User: A phenylalanine sits among arginines on a helix of my target, a DUF934 domain-containing protein from Acidocella. How does a 64-residue minibinder meet it?

Target: MAIINAQGQEVADSWSAAAPGAAPAPYTIIPLAELPPAGSPLPAPLGVQIPPGAALETIAPRLGSFALIAIEFPKFRDGRGFTLARNLRLKYGFKGEIRAVGHVIPDQFAALLRCGFSTLSTSPEHPAAQWRLASSTPENPAHPGQLLSRLMSRGLAA

Starting binder: QYKLTLDDGVEVYIDASKNGYYYVFVKDNVYMIWFDKKKGKAHVYKDDGSEIIYKLKDNEFIKI

Computed backbone of the complex, before any changes:
Amino acid sequence: MAIINAQGQEVADSWSAAAPGAAPAPYTIIPLAELPPAGSPLPAPLGVQIPPGAALETIAPRLGSFALIAIEFPKFRDGRGFTLARNLRLKYGFKGEIRAVGHVIPDQFAALLRCGFSTLSTSPEHPAAQWRLASSTPENPAHPGQLLSRLMSRGLAA
Amino acid sequence: QYKLTLDDGVEVYIDASKNGYYYVFVKDNVYMIWFDKKKGKAHVYKDDGSEIIYKLKDNEFIKI
């Protein structure tokens, strides 16, 4: 298991998963469901792991308590994690580390970065070398219809 | 690039030049599409885990 940064490089990991039921401690990542109630003191820095179905509006009041948000990918074809990261950055202004954990594949690297992921944890199926190689691979071109329509009407289609 | 109109009316364009995953950013959402170039098919994955298949015809994808 390795941590890969936005440049496809393996980096040292200061974080550890919290043991089930353990009290929060600095540099631990706590599952959302095990987070102490709102208003409870929390150590710093703290990480939280959220499932792909997490309701960000319920987490938003506590975002200032987290230095890291780990987003679960239960399957690589489950795209909900991309939208979560994008909203954390654009809607809620989260500035900390956003980490992809679980079933991500190197083909997704460019999309993960576009959504605001800072790091990812590797799996045995996709070791660090594959992610290093993927960091130099261009993403497949795709556009939303509204953006493409505006570009074409102004003669700027890609 | 080739138009794909999703069930909710969202229009997306992918260049479909090779096999692979396409990620289309529309407002707050990211749509994940897998394209099989040999068969001319795009597979769109929905939040509930279901899959919708489209076939490439005349510069646009048609739901099948």
């Amino acid at each position: 298991m390795a941590i890969i940064n936005a440049q496809g490089q393996e980096v040292a990991d200061s974080w550890s998963a919290a043991a089930p039921g353990a009290a929060p401690a600095p540099y631990t990542i706590i599952p959302l469901a095990e987070l102490p109630p709102a208003g409870s003191p929390l150590p710093a820095p703290l990480g939280v792991q959220i499932p792909p179905g997490a309701a960000l509006e319920t987490i938003a009041p506590r975002l200032g308590s987290f230095a890291l948000i780990a987003i679960e990918f239960p399957k690589f074809r489950d795209g909900r994690g991309f939208t979560l990261a994008r909203n954390l950055r654009l809607k809620y202004g989260f500035k900390g580390e956003i980490r992809a954990v679980g079933h991500v594949i190197p083909d997704q690297f460019a999309a993960l970065l576009r959504c605001g992921f800072s790091t990812l944890s590797t799996s045995p199926e996709h070791p660090a070398a594959q992610w290093r190689l993927a960091s130099s691979t261009p993403e497949n071109p795709a556009h939303p219809g509204q953006l493409l329509s505006r570009l074409m009407s102004r003669g700027l289609a890609a | 690039q080739y138009k794909l109109t999703l069930d909710d009316g969202v229009e997306v364009y992918i260049d479909a030049s090779k096999n692979g995953y396409y990620y289309v950013f529309v407002k707050d959402n990211v749509y994940m599409i897998w394209f099989d170039k040999k068969k001319g098919k795009a597979h769109v994955y929905k939040d509930d885990g279901s899959e919708i298949i489209y076939k490439l015809k005349d510069n646009e994808f048609i739901k099948i």

Model: That is the target's Phe82, met by the binder's Tyr23 and Val30. Another binder strand runs along the target loop around His143. All structures and binding verdicts here come from computation, with no measurements behind them. Each round is compared with the template, the best design so far.

User: What happens with G20A and Y23K?

Model: Gly20 grazes the target's Asn140, while Tyr23 lies against Phe82 and Ala111 and hydrogen-bonds to Gln108. The pair ranks far lower, with no reliable pose. Lysine may suit that nonpolar patch poorly, but either replacement could be responsible.

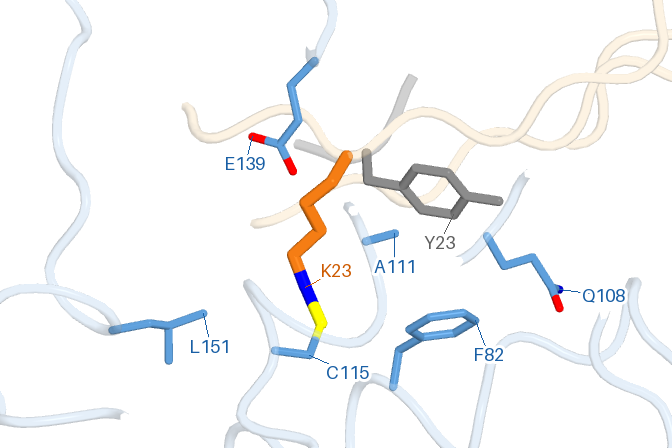
Y23K near the target's Phe82, Gln108 and Ala111, with the old side chain gray, the new one orange and target residues blue. Only one of the repeated predictions is pictured each time, with dashes for its possible hydrogen bonds; the discussion ignores those that don't recur across predictions.

User: And Y21F?

Model: Tyr21 rests on the target's Phe76 and Ile105, its backbone bonded to Asn140. This ranks far higher and becomes the template. Phe21 keeps the Phe76 contact and backbone bond, while the binder's Val30 gains Arg86 and Met32 gains Gly79. Shedding the hydroxyl probably suits these greasy neighbors.

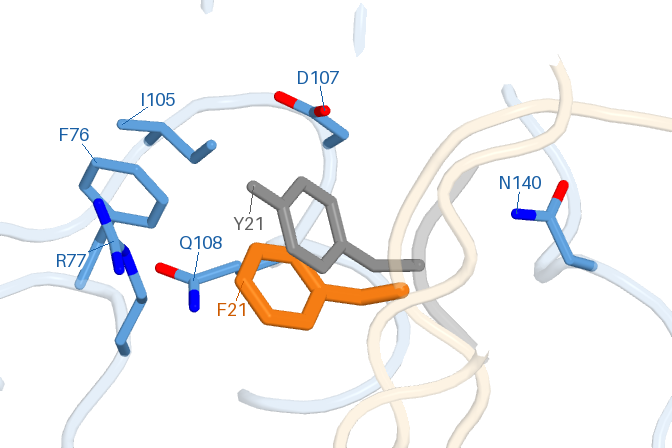
Y21F with the target's Phe76, Ile105 and Asn140.

User: What about V12W with Y22S?

Model: Val12 skims the target from His143 to Gly145, and Tyr22 lies along Asn140, Pro141 and Ala142. The variant ranks far worse, and its placement is uncertain. Added bulk or the lost ring could each disturb the fit against this loop.

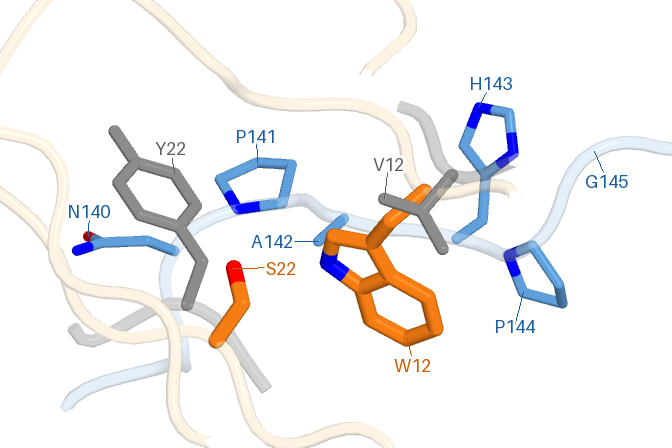
V12W and Y22S laid onto the earlier pose, beside the target's Asn140 through Gly145.

User: How does W34L fare?

Model: Trp34 has no lasting contact with the target. The ranking is about level, so the template stays. Leu34 reaches the target's Arg77, apparently to little effect.

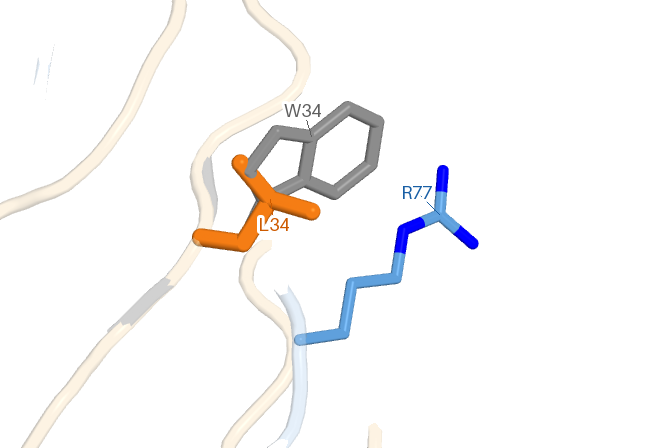
W34L beside the target's Arg77.

User: And Y13L?

Model: Tyr13 pairs backbone to backbone with the target's His143 and leans on that residue and Gly145. Leucine ranks far lower. It holds no stable contact, the binder shifts, and Tyr22 leaves Pro141. Losing the backbone pairing may be the main cost.

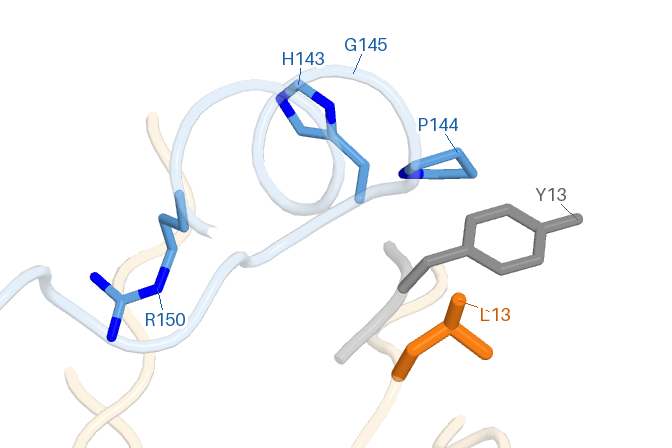
Y13L near the target's His143, Pro144 and Gly145.

User: What does Y23N do?

Model: Tyr23 covers the target's Phe82 and Ala111, bonding to Gln108 and, through a backbone hydrogen bond, to Arg114. The design ranks far worse, without a dependable pose. Small, polar asparagine probably cannot cover the patch as a ring does.

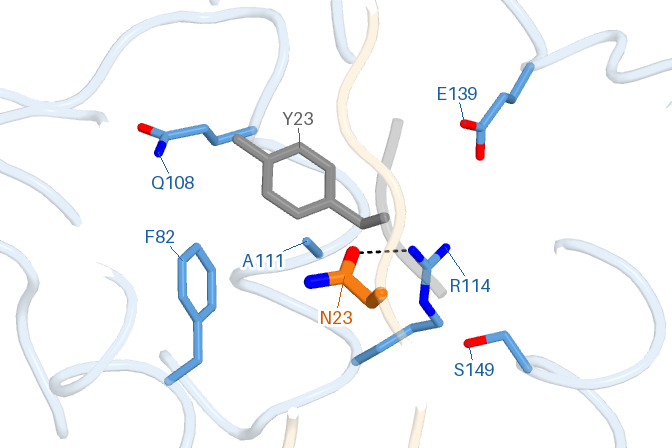
Y23N with the target's Phe82, Gln108, Ala111 and Arg114.

User: Suppose Y22F comes with Y23M?

Model: Tyr22 lines the target's Asn140 to Ala142, and Tyr23 sits on Phe82 and Ala111. Together the replacements rank far lower, and no convincing pose emerges. Methionine may be a poor substitute for a flat ring, though the lost hydroxyl at 22 could also matter.

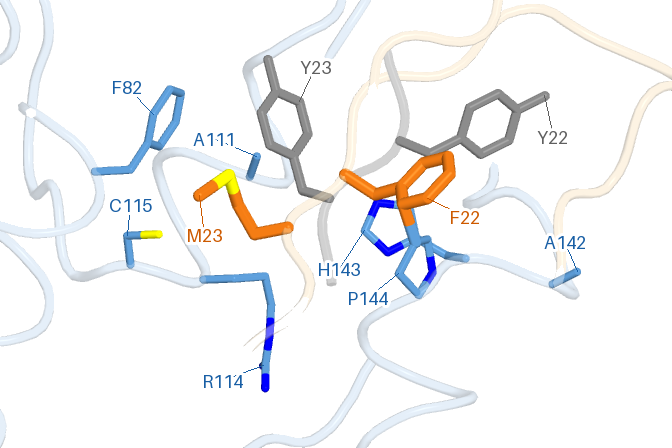
Y23M and Y22F near the target's Phe82, Ala111 and Ala142.

User: What about V30T?

Model: Val30 nestles among the target's Phe82, Thr83, Arg86 and Cys115, with a backbone bond to Thr83. Threonine ranks far worse. It keeps that bond and adds another to Thr83, but the packing disappears. The pose moves, parting the binder's Tyr22 from Pro141 and Met32 from Gly79. As the two side chains are similar in shape, this spot seems to need a nonpolar one.

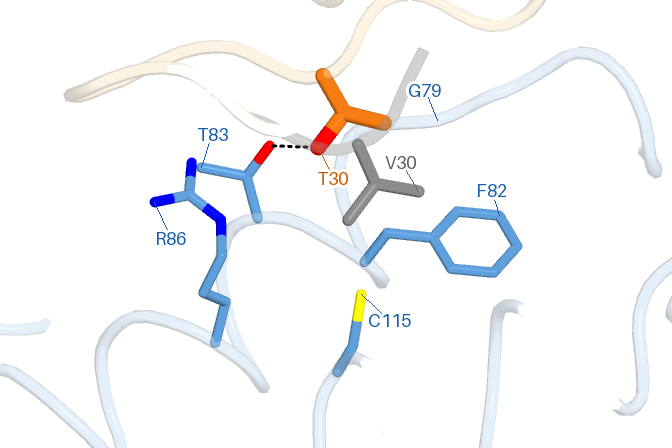
V30T among the target's Phe82, Thr83, Arg86 and Cys115.

User: And D47H?

Model: Asp47, in a binder loop, touches the target's Arg80. The replacement ranks higher and is carried forward. His47 rests on Thr83 and the binder repositions: Val12 meets Ala142, Tyr13 pairs with the Ala142 backbone and touches Pro144, and Tyr22 leaves Pro141. The gain may come from this overall reseating.

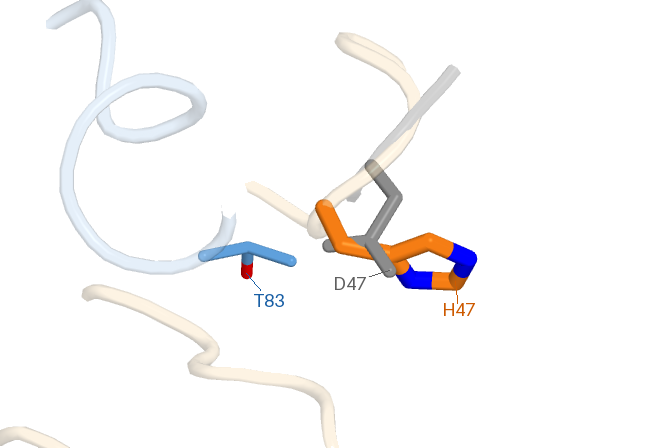
D47H beside the target's Thr83, with the old binder laid onto the new pose.

User: How about Y23F with K27N?

Model: Tyr23 now contacts the target's Phe82 and Ala111 without its earlier hydrogen bonds, and Lys27 only brushes Arg86. This pair ranks better, and both enter the template. Phe23 keeps those contacts and adds Gln108, while Asn27 still just brushes Arg86. Dropping an idle hydroxyl or a positive charge near arginine could help, but their shares cannot be separated.

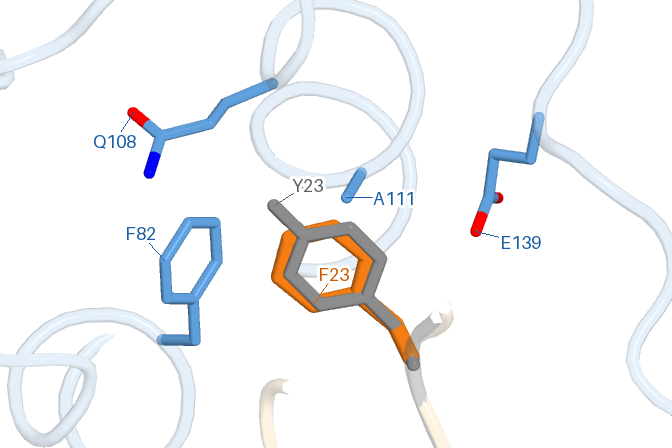
Y23F with the target's Phe82, Gln108 and Ala111.

User: What comes of M32W and H43E?

Model: Met32 spans the target's Arg77, Gly79 and Phe82, while His43 grazes Arg77. The result ranks far lower. Glu43 forms a salt bridge with Arg77, but Trp32 retains only Gly79. The binder's Gln1 and Glu11 gain hydrogen bonds, Tyr13 switches its pairing back to His143, and Val30 loses its Thr83 bond. Tryptophan may be too bulky, though it is not tested alone.

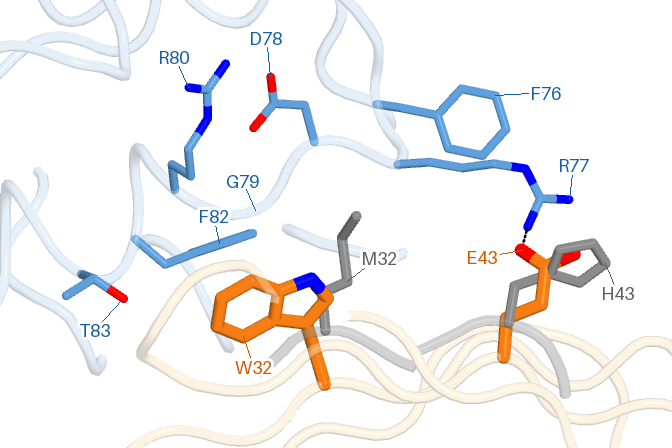
M32W and H43E near the target's Arg77, Gly79 and Phe82.

User: And M32R?

Model: The template's Met32 lies across that same Arg77, Gly79 and Phe82 surface. Arginine ranks far worse, leaving the pose unresolved. A positive charge near the target's Arg77 and nonpolar Phe82 is plausibly unwelcome.

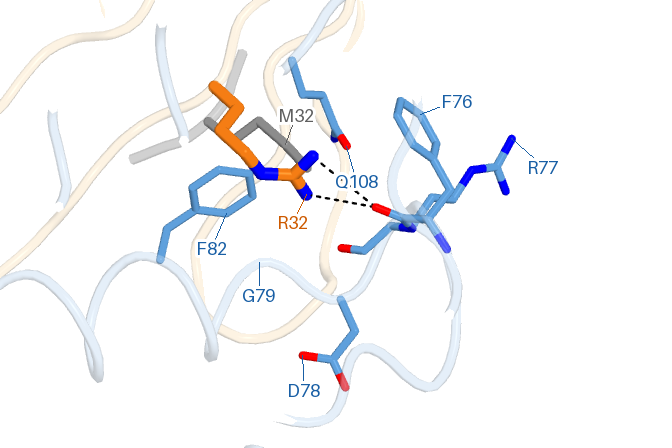
M32R near the target's Arg77, Gly79 and Phe82.

User: What does F25M change?

Model: Phe25 sits against the target's Arg86, Arg114 and Cys115. With methionine, the design ranks far lower. Only the Arg86 contact survives there, although the binder's Glu11 gains a backbone bond to His143. A broad ring probably bridges the two helices better than a thin chain.

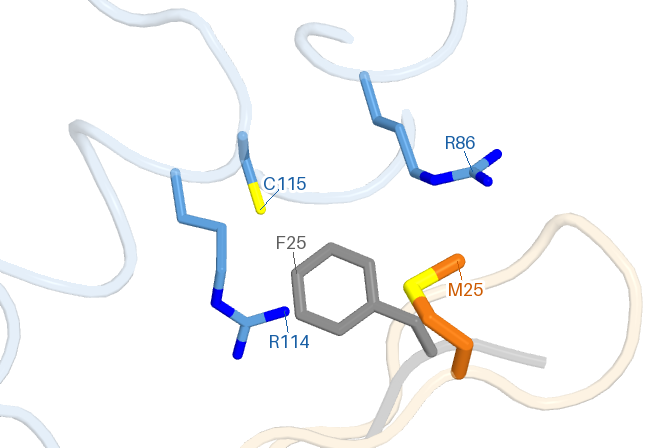
F25M with the target's Arg86, Arg114 and Cys115.

User: And N29E?

Model: Asn29 makes only glancing contact with the target's Thr83. Glutamate ranks lower. Its contact is just as faint, so the contacts leave the drop unexplained.

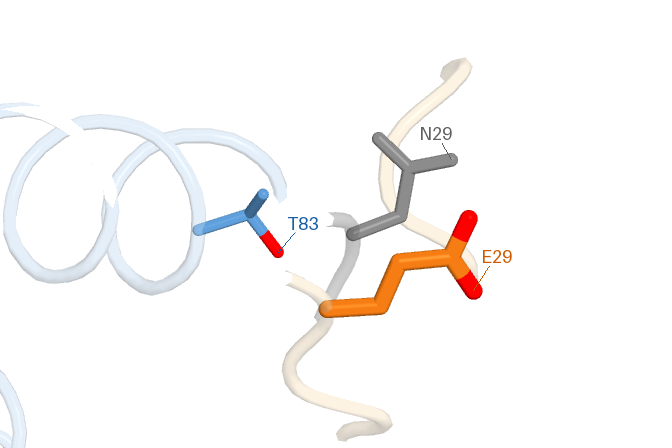
N29E beside the target's Thr83.

User: What about F23R with F25L?

Model: Phe23 covers the target's Phe82, Gln108 and Ala111, and Phe25 covers Arg86, Arg114 and Cys115. The combination ranks far worse. Arg23 forms a salt bridge with Glu139 but leaves Phe82 and sits near the like-charged Arg114. Leu25 touches only Arg86 and Ala158. New contacts from the binder's Asp28 and Trp34 apparently cannot offset losing both rings.

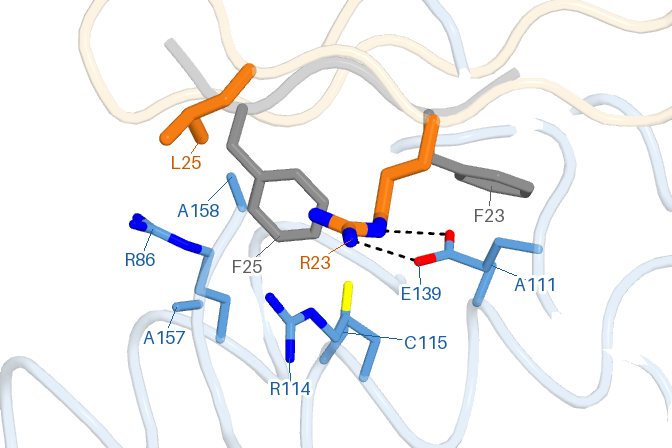
F23R and F25L near the target's Arg86, Ala111, Arg114 and Glu139.

User: How does Y13T do?

Model: Tyr13 pairs with the target's Ala142 backbone and lies against His143 and Pro144. The ranking is essentially unchanged, and the template stands. Thr13 loses the packing but keeps the backbone bond. Leucine, on an earlier template, lost both, so the pairing seems to matter more than the ring.

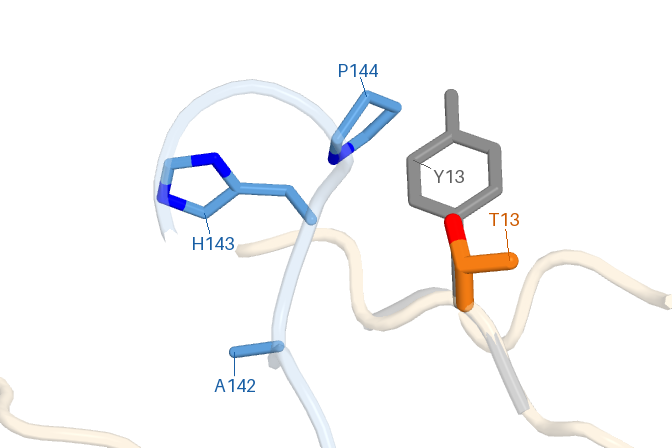
Y13T beside the target's Ala142, His143 and Pro144.

User: And H43Y with G49Q?

Model: His43 skims the target's Arg77, and Gly49 skims Arg80. These rank far lower. Neither new residue holds a contact, and the binder shifts, losing Tyr13's hold on Ala142 and Pro144 and Val30's bond to Thr83. The local contacts do not explain the shift.

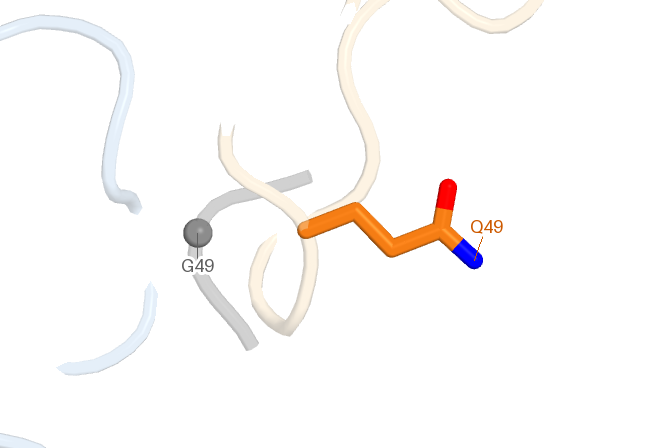
G49Q with the old binder laid onto the new pose, and no target residue near enough to draw.

User: Which design is best overall?

Model: The template carrying Y21F, Y23F, K27N and D47H. It ranks far higher than the start, with a confidently predicted interface.

Its sequence: QYKLTLDDGVEVYIDASKNGFYFVFVNDNVYMIWFDKKKGKAHVYKHDGSEIIYKLKDNEFIKI

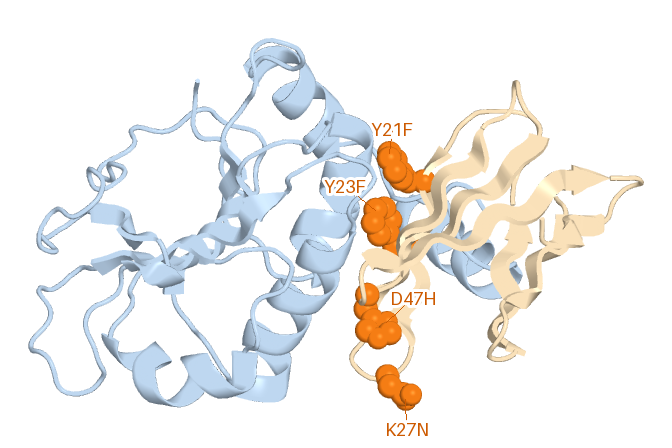
The final complex, with the target pale blue, the binder pale orange and side chains that differ from the start as orange spheres.

User: So what does this target want from a binder?

Model: The predictions favor a nonpolar sheet face with three aromatic rings: the binder's Phe21 by the target's Phe76 and Ile105, Phe23 on Phe82 and Ala111, and Phe25 against Arg86, Arg114 and Cys115. Beside them, they favor nonpolar Val30 and flexible, uncharged Met32 around Phe82, with His47 on Thr83. Binder position 13 appears to need its backbone pairing with the target loop more than a large side chain.

They disfavor polar replacements at 23 and 30, a positive charge at 32, and losing the ring at 25. Where a new salt bridge or hydrogen bond comes with lost packing in this core, the design ranks lower.